# Tuning a minibinder against a MoaD/ThiS family protein

The target is a MoaD/ThiS family protein from a Desulfurococcaceae archaeon.

Target sequence: MPVLRVHVLSDRLAKLLQCNEASIKVESGSYSINELIELISSHIHNIKSVLEKMRDSIFVAINGQVRYNYDEKIDVVDDVKIVIFEVGAGG

Starting minibinder: MSLENLSKEEKRLFKKAIRLLRSYKKKHEEAEESKDAEKYEKVFELVKNEIKEKYGIEVKSWDDIIDYVEKGELPPKDIVNMVVVAYAEIFLQ

All structures and binding outcomes here are computational predictions, not assay measurements.

## Along the target's loops

The first mutant carries N81->Q, in helix 4 of the binder, where N81 hydrogen-bonds to the backbone of target G64 and V66. Predicted affinity is essentially unchanged, so the starting design remains the baseline, the best design so far on which each new mutant is built. Glutamine keeps those bonds and also rests against target Q65. Either amide seems able to reach this stretch of backbone.

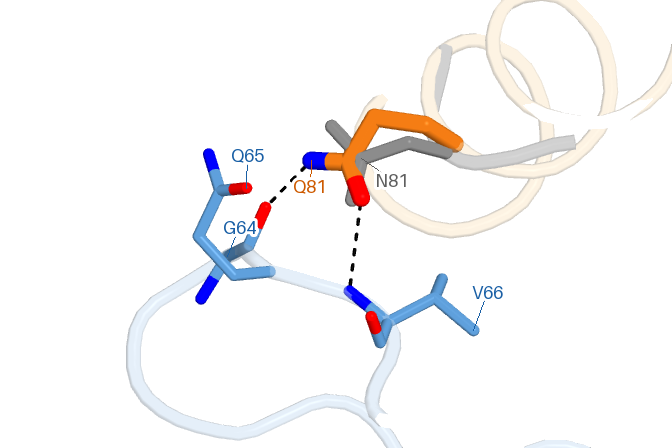
N81->Q, with the old side chain in gray, the new one in orange, and target G64, Q65 and V66 in blue. Each close-up shows one of several predicted models, with close polar atoms joined by dashes; some don't hold up in repeat predictions, and the text doesn't count them.

K16->W changes a lysine in binder helix 1 that hydrogen-bonds to the backbone of target R55 and I58 and lies against D56, S57, I58 and F59. The mutant is predicted to bind more weakly and is dropped. It cannot be placed reliably on the target, so its contacts are unknown. A bulky indole is probably a poor substitute for a flexible chain whose charged tip can reach backbone carbonyls.

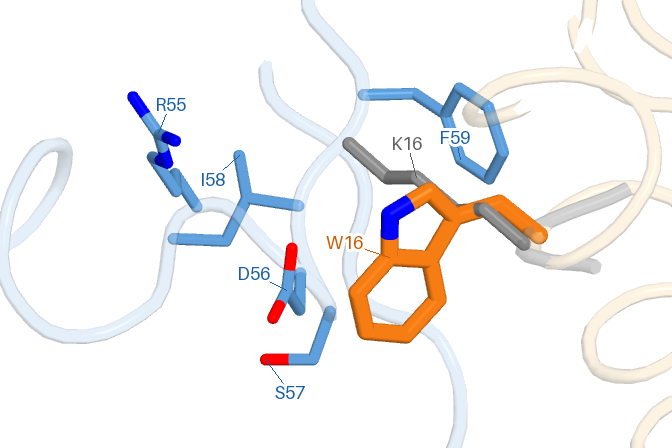
K16->W, laid onto the earlier design's pose, with target R55, D56, S57, I58 and F59.

One helical turn away, L13->K replaces a binder leucine that leans on target Y68. Predicted affinity decreases, and leucine stays. The bound arrangement is again too uncertain to read, but a reasonable inference is that the tyrosine ring is better served by a nonpolar partner than by a charged one.

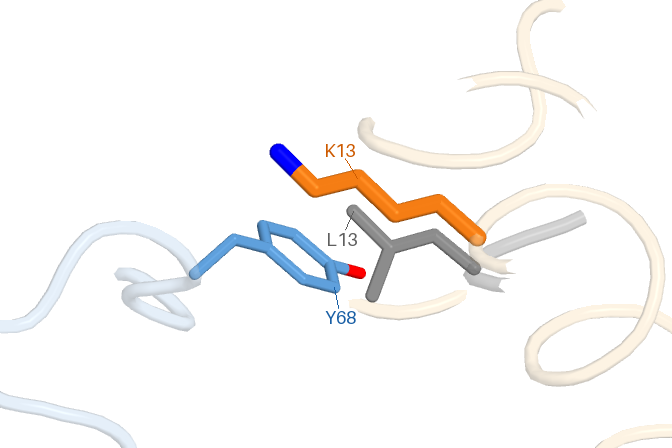
L13->K beside target Y68.

## Across the target's strands

Y87->I alters a binder tyrosine in helix 4 that touches target L9 and F85, both in strands. The modelled interface improves, and this mutant becomes the baseline. Isoleucine keeps the contact with F85 and gives up L9, so the gain does not come from reaching more of the target. The large aromatic ring may simply be more than this spot comfortably holds.

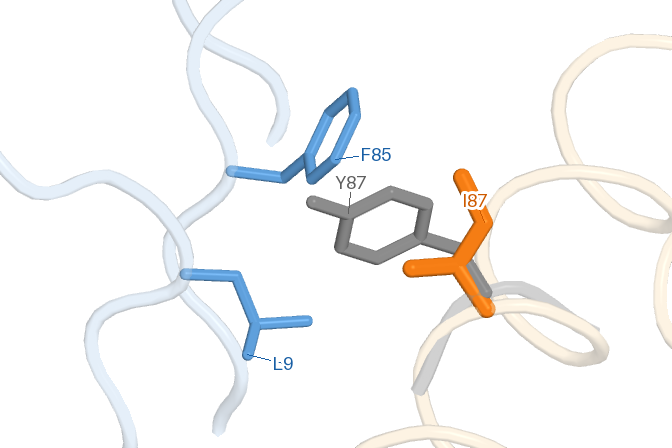
Y87->I with target L9 and F85.

## The target backbone from R55 to F59

K16->Y returns to the binder lysine that bonds to the backbone of target R55 and I58 and runs alongside D56 through F59. This mutation is expected to reduce affinity sharply and is discarded. No trustworthy bound structure emerges. Like tryptophan, tyrosine puts a rigid ring where a slender, charged chain sat, and it probably cannot reproduce the backbone bonds.

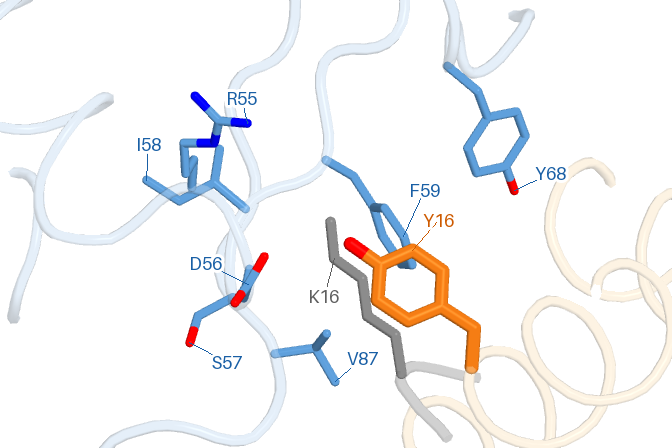
K16->Y with target residues R55 through F59, Y68 and V87.

K16->S puts a small polar residue in place of the same lysine, with its bonds to target R55 and I58. The mutant is predicted to bind more weakly, so K16 is retained. Serine touches only target F59, and a hydrogen bond gained between binder N81 and the backbone of target G64 does not make up the difference. Since small and large replacements both fall short, lysine's reach and hydrogen-bonding tip are probably what count.

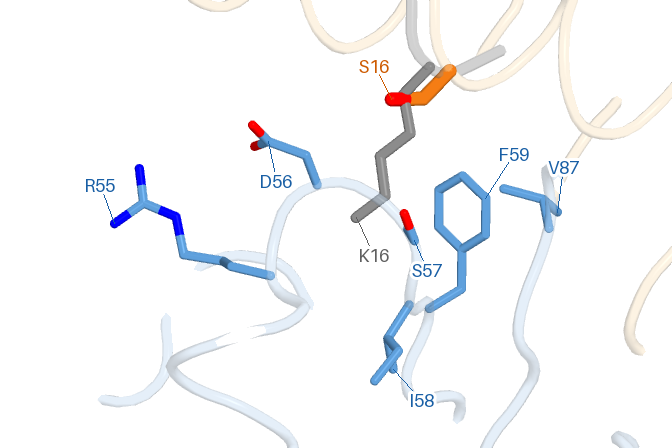
K16->S with target residues R55 through F59 and V87.

## The target's tail and its G64 loop

Y24->Q changes a binder tyrosine in helix 1 that has no consistent contact with the target. Predicted affinity increases greatly, and Q24 joins I87 in the baseline. The glutamine only grazes target F85, A89 and G90, while binder V80 gains a contact with target V66. These modest changes do not explain so large an effect. Removing the ring may let the target's C-terminal tail settle more easily beside the helix.

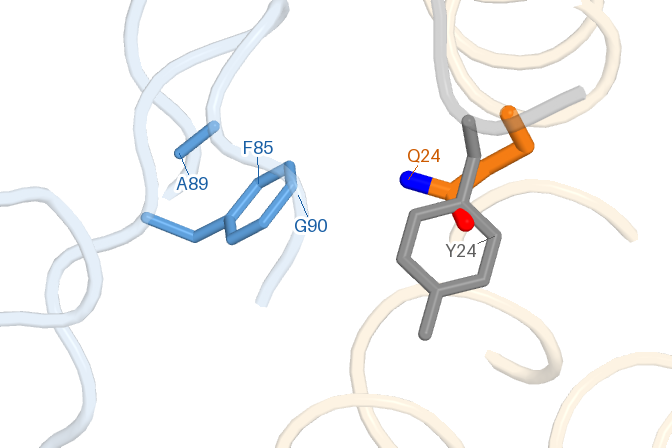
Y24->Q near target F85, A89 and G90.

N81->Q now comes up on this baseline, in which the binder's asparagine hydrogen-bonds to the backbone of target V66. The modelled interface is about as good as before, and N81 stays. Glutamine bonds to the backbone of both G64 and V66 and touches Q65 on the target. In both backgrounds, then, the longer amide adds contact without a clear predicted benefit.

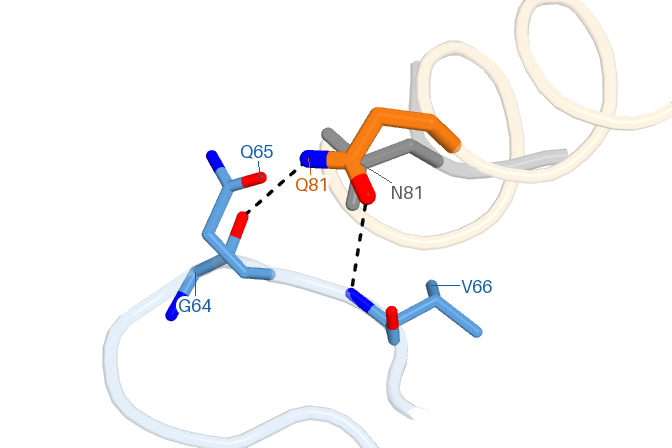
N81->Q alongside target G64, Q65 and V66.

## The patch at target H7 and L9

L92->E sits in a loop at the binder's C-terminal end, where leucine rests on target H7 and L9. The modelled interface deteriorates, and the mutation is left behind. Glutamate still touches both residues and even forms a salt bridge with target K81. That ion pair probably fails to repay the cost of drawing a carboxylate partly out of water and losing leucine's nonpolar surface.

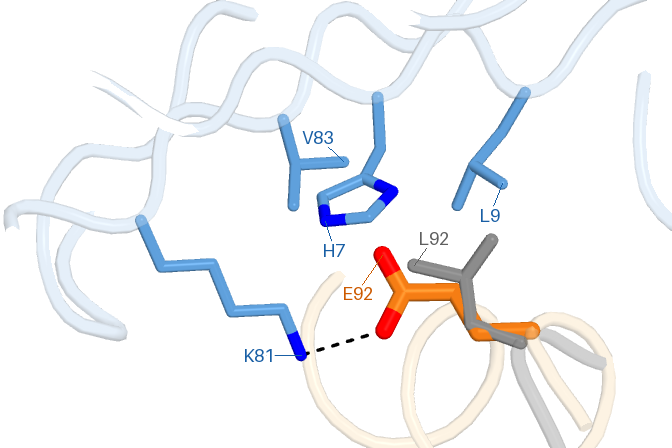
L92->E with target H7, L9, K81 and V83.

L92->W offers target H7 and L9 a large aromatic side chain in place of the same leucine. Predicted affinity decreases, so the baseline keeps L92. Tryptophan maintains both contacts and spreads onto target K81 and V83. Touching more residues is not enough here, perhaps because a broad, flat ring fits the patch less well than a compact, branched chain.

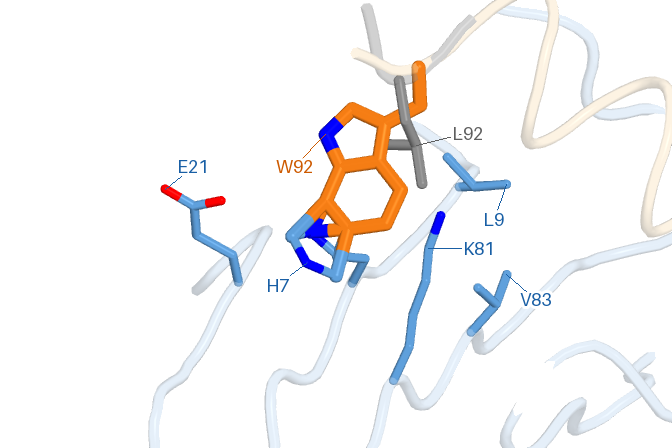
L92->W with target H7, L9, E21, K81 and V83.

## The rim of the interface

In binder helix 1, S23->D replaces a serine that hydrogen-bonds to the backbone of target G88. The mutant is predicted to bind about as tightly as the baseline and is not adopted. Aspartate also bonds to G88 and adds a contact with target V87. One short polar side chain seems able to stand in for another.

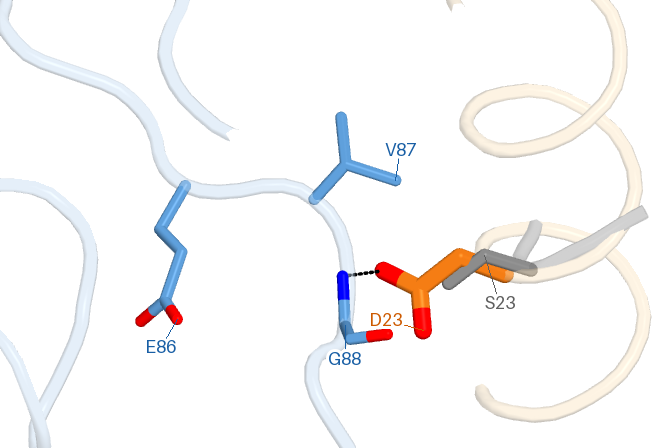
S23->D beside target E86, V87 and G88.

E73->K reverses the charge of a binder loop residue that makes no lasting contact with the target. Predicted affinity holds level, and E73 remains. Lysine finds no regular partner on the target either, which likely explains why such a drastic chemical change matters so little.

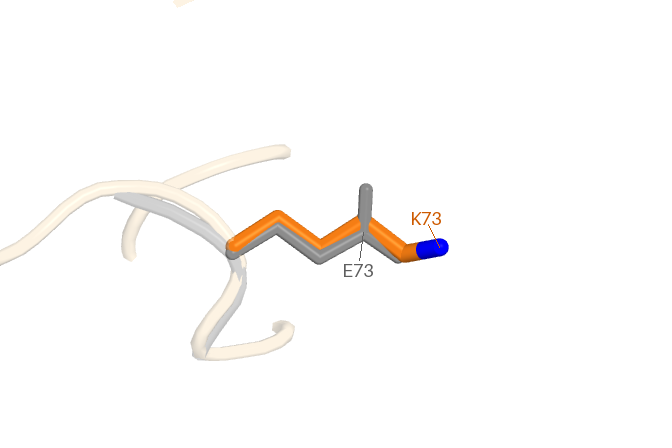
E73->K, with no target residue near enough to be drawn.

## The strand surface around target F85 and L9

I87->N swaps the binder isoleucine lying against target F85 for a polar residue of similar size. The mutation is expected to enhance affinity, and the baseline now carries Q24 and N87. Asparagine touches the same phenylalanine, so the contacts alone offer no explanation. The progression from tyrosine to isoleucine to asparagine suggests that this position needs neither bulk nor a strongly hydrophobic group. A compact amide may meet the ring while remaining comfortable in water.

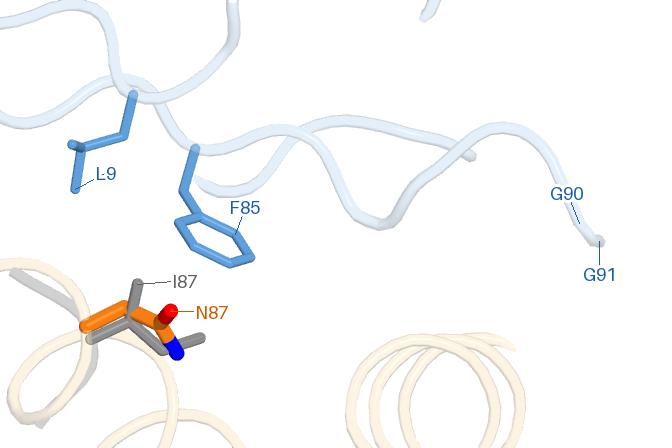
I87->N with target L9, F85, G90 and G91.

L92->Y revisits the binder leucine that covers target H7 and L9. This mutant is predicted to bind more weakly and is set aside. Tyrosine keeps L9 but loses H7, and elsewhere binder R12 no longer rests against target R55. Taken with glutamate and tryptophan, the result suggests a preference for a medium-sized aliphatic side chain.

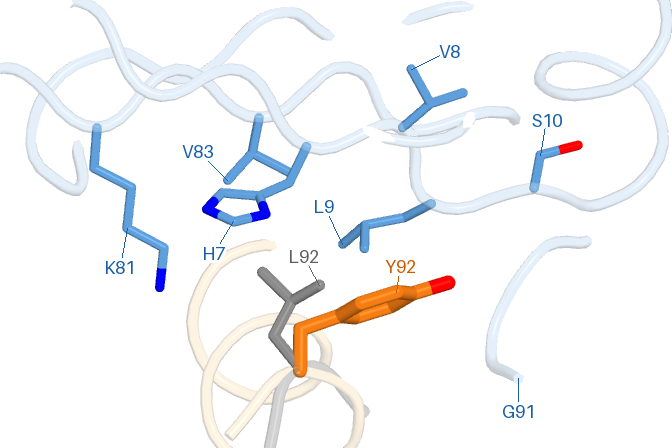
L92->Y among target residues including H7, L9, K81 and V83.

## Around target Y68 and the tail

K77->R changes a lysine in binder helix 4 that lies against target Y68. There is no appreciable shift in predicted affinity, and K77 stays. Arginine makes the same contact, presumably because both residues can lay a long, positively charged side chain along the ring.

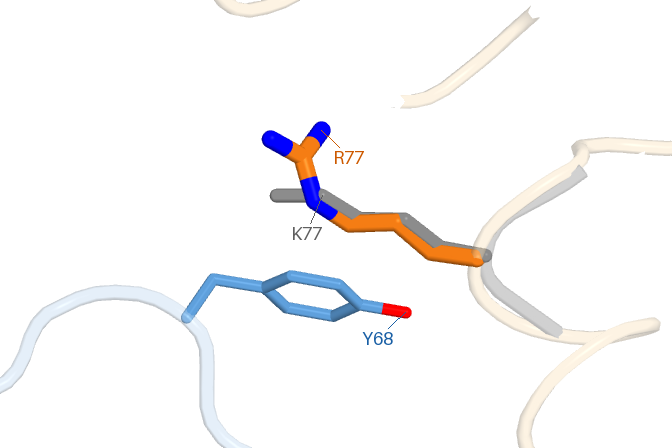
K77->R next to target Y68.

K26->R makes the same exchange in binder helix 1, at a lysine with no stable target contact. The modelled interface neither improves nor deteriorates, leaving the baseline as it is. Arginine does not engage the target consistently either, and with the charge preserved there is probably little for the target to sense.

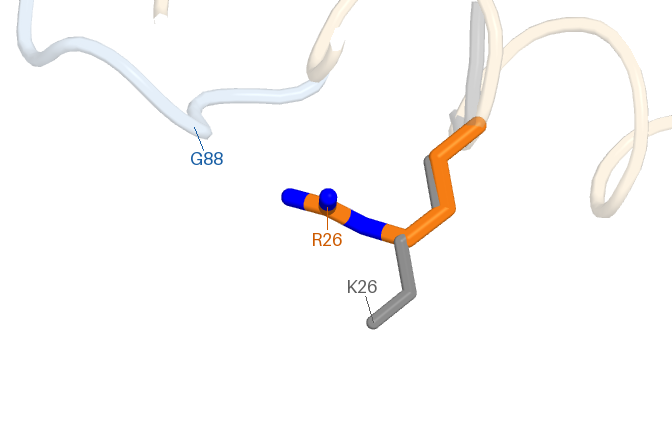
K26->R with target G88.

R19->Y replaces a well-connected arginine in binder helix 1. On the target, it hydrogen-bonds to S57 and the backbone of D56, and touches V87 and G91. Predicted affinity stays about the same, so R19 is kept. Tyrosine loses the hydrogen bonds but sits against target S57 and V87, while binder K27 picks up a contact with target G88. The new packing may offset the loss, or the arginine's bonds may be worth little in competition with water.

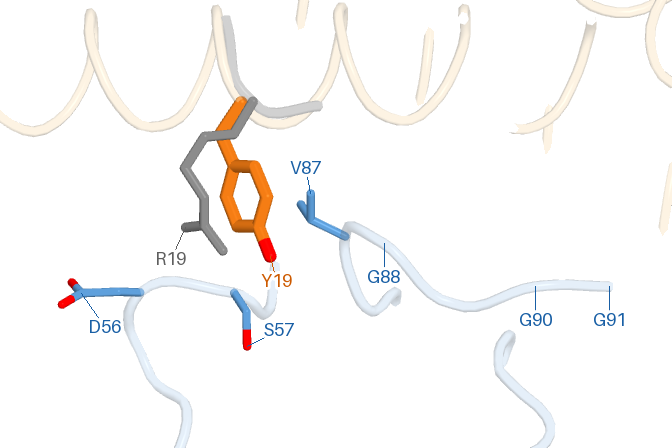
R19->Y with target D56, S57, V87, G88, G90 and G91.

S23->A removes the hydroxyl from a binder serine that, in the current baseline, bonds to the backbone of target V87. The mutation is expected to leave affinity much as it is and is not carried forward. Alanine only brushes target V87 and G88. With both aspartate and alanine tolerated, the serine's hydrogen bond appears dispensable.

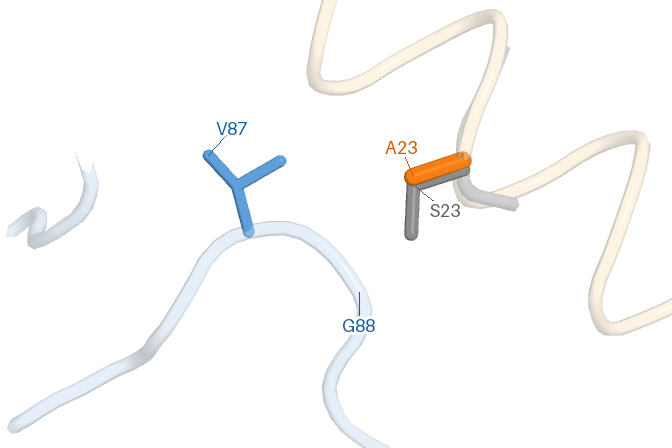
S23->A beside target V87 and G88.

L13->F puts an aromatic ring in place of the binder leucine that meets target Y68. The mutant is predicted to bind about equally well, and L13 remains. Phenylalanine preserves the contact with Y68, although binder R12 loses its packing against target R55 and binder N81 its bond to the backbone of target G64. Set beside the lysine mutant, this suggests that nonpolar character matters more than exact shape at position 13.

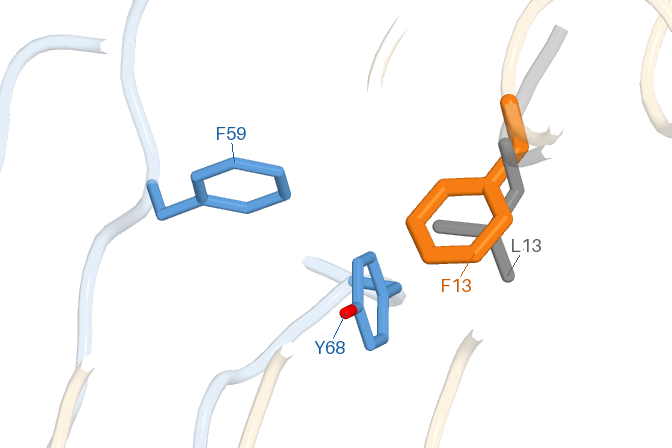
L13->F with target F59 and Y68.

## The whole interface

The best design overall is Y24->Q + Y87->N, with position 87 reached by way of isoleucine. It is predicted to bind much more tightly than the starting design, and its interface is modelled with confidence.

Final sequence: MSLENLSKEEKRLFKKAIRLLRSQKKKHEEAEESKDAEKYEKVFELVKNEIKEKYGIEVKSWDDIIDYVEKGELPPKDIVNMVVVANAEIFLQ

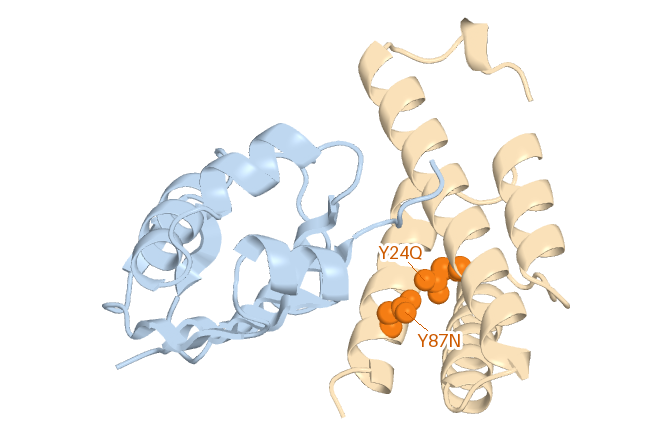
The final complex, with the target in pale blue, the binder in pale orange, and the side chains that differ from the start as orange spheres.

The predictions favor a binder that covers the target's strands with nonpolar side chains and reaches nearby backbone with polar ones. Binder L20, V80 and V84 gather around target F59, with L20 and V84 also meeting F85. Binder V85 and A88 touch target G64 and V83 respectively, and binder R12 forms a salt bridge with target D56. None of these binder positions is mutated here, so their importance is inferred from the structure alone.

The clearest predicted preferences are for lysine at binder position 16, bonding to the backbone of target R55 and I58; leucine at 92, against target H7 and L9; and a nonpolar residue such as leucine or phenylalanine at 13, against target Y68. The gains come from replacing tyrosines near target F85 and the tail with smaller amides, glutamine at binder position 24 and asparagine at 87. Either amide serves at binder position 81 and either lysine or arginine at 77, while positions 19, 23, 26 and 73 tolerate the substitutions tried.

On the binder, the predictions argue against aromatic rings at 16, 24, 87 and 92, serine at 16, lysine at 13 and glutamate at 92, even where such a residue adds a salt bridge or touches more of the target.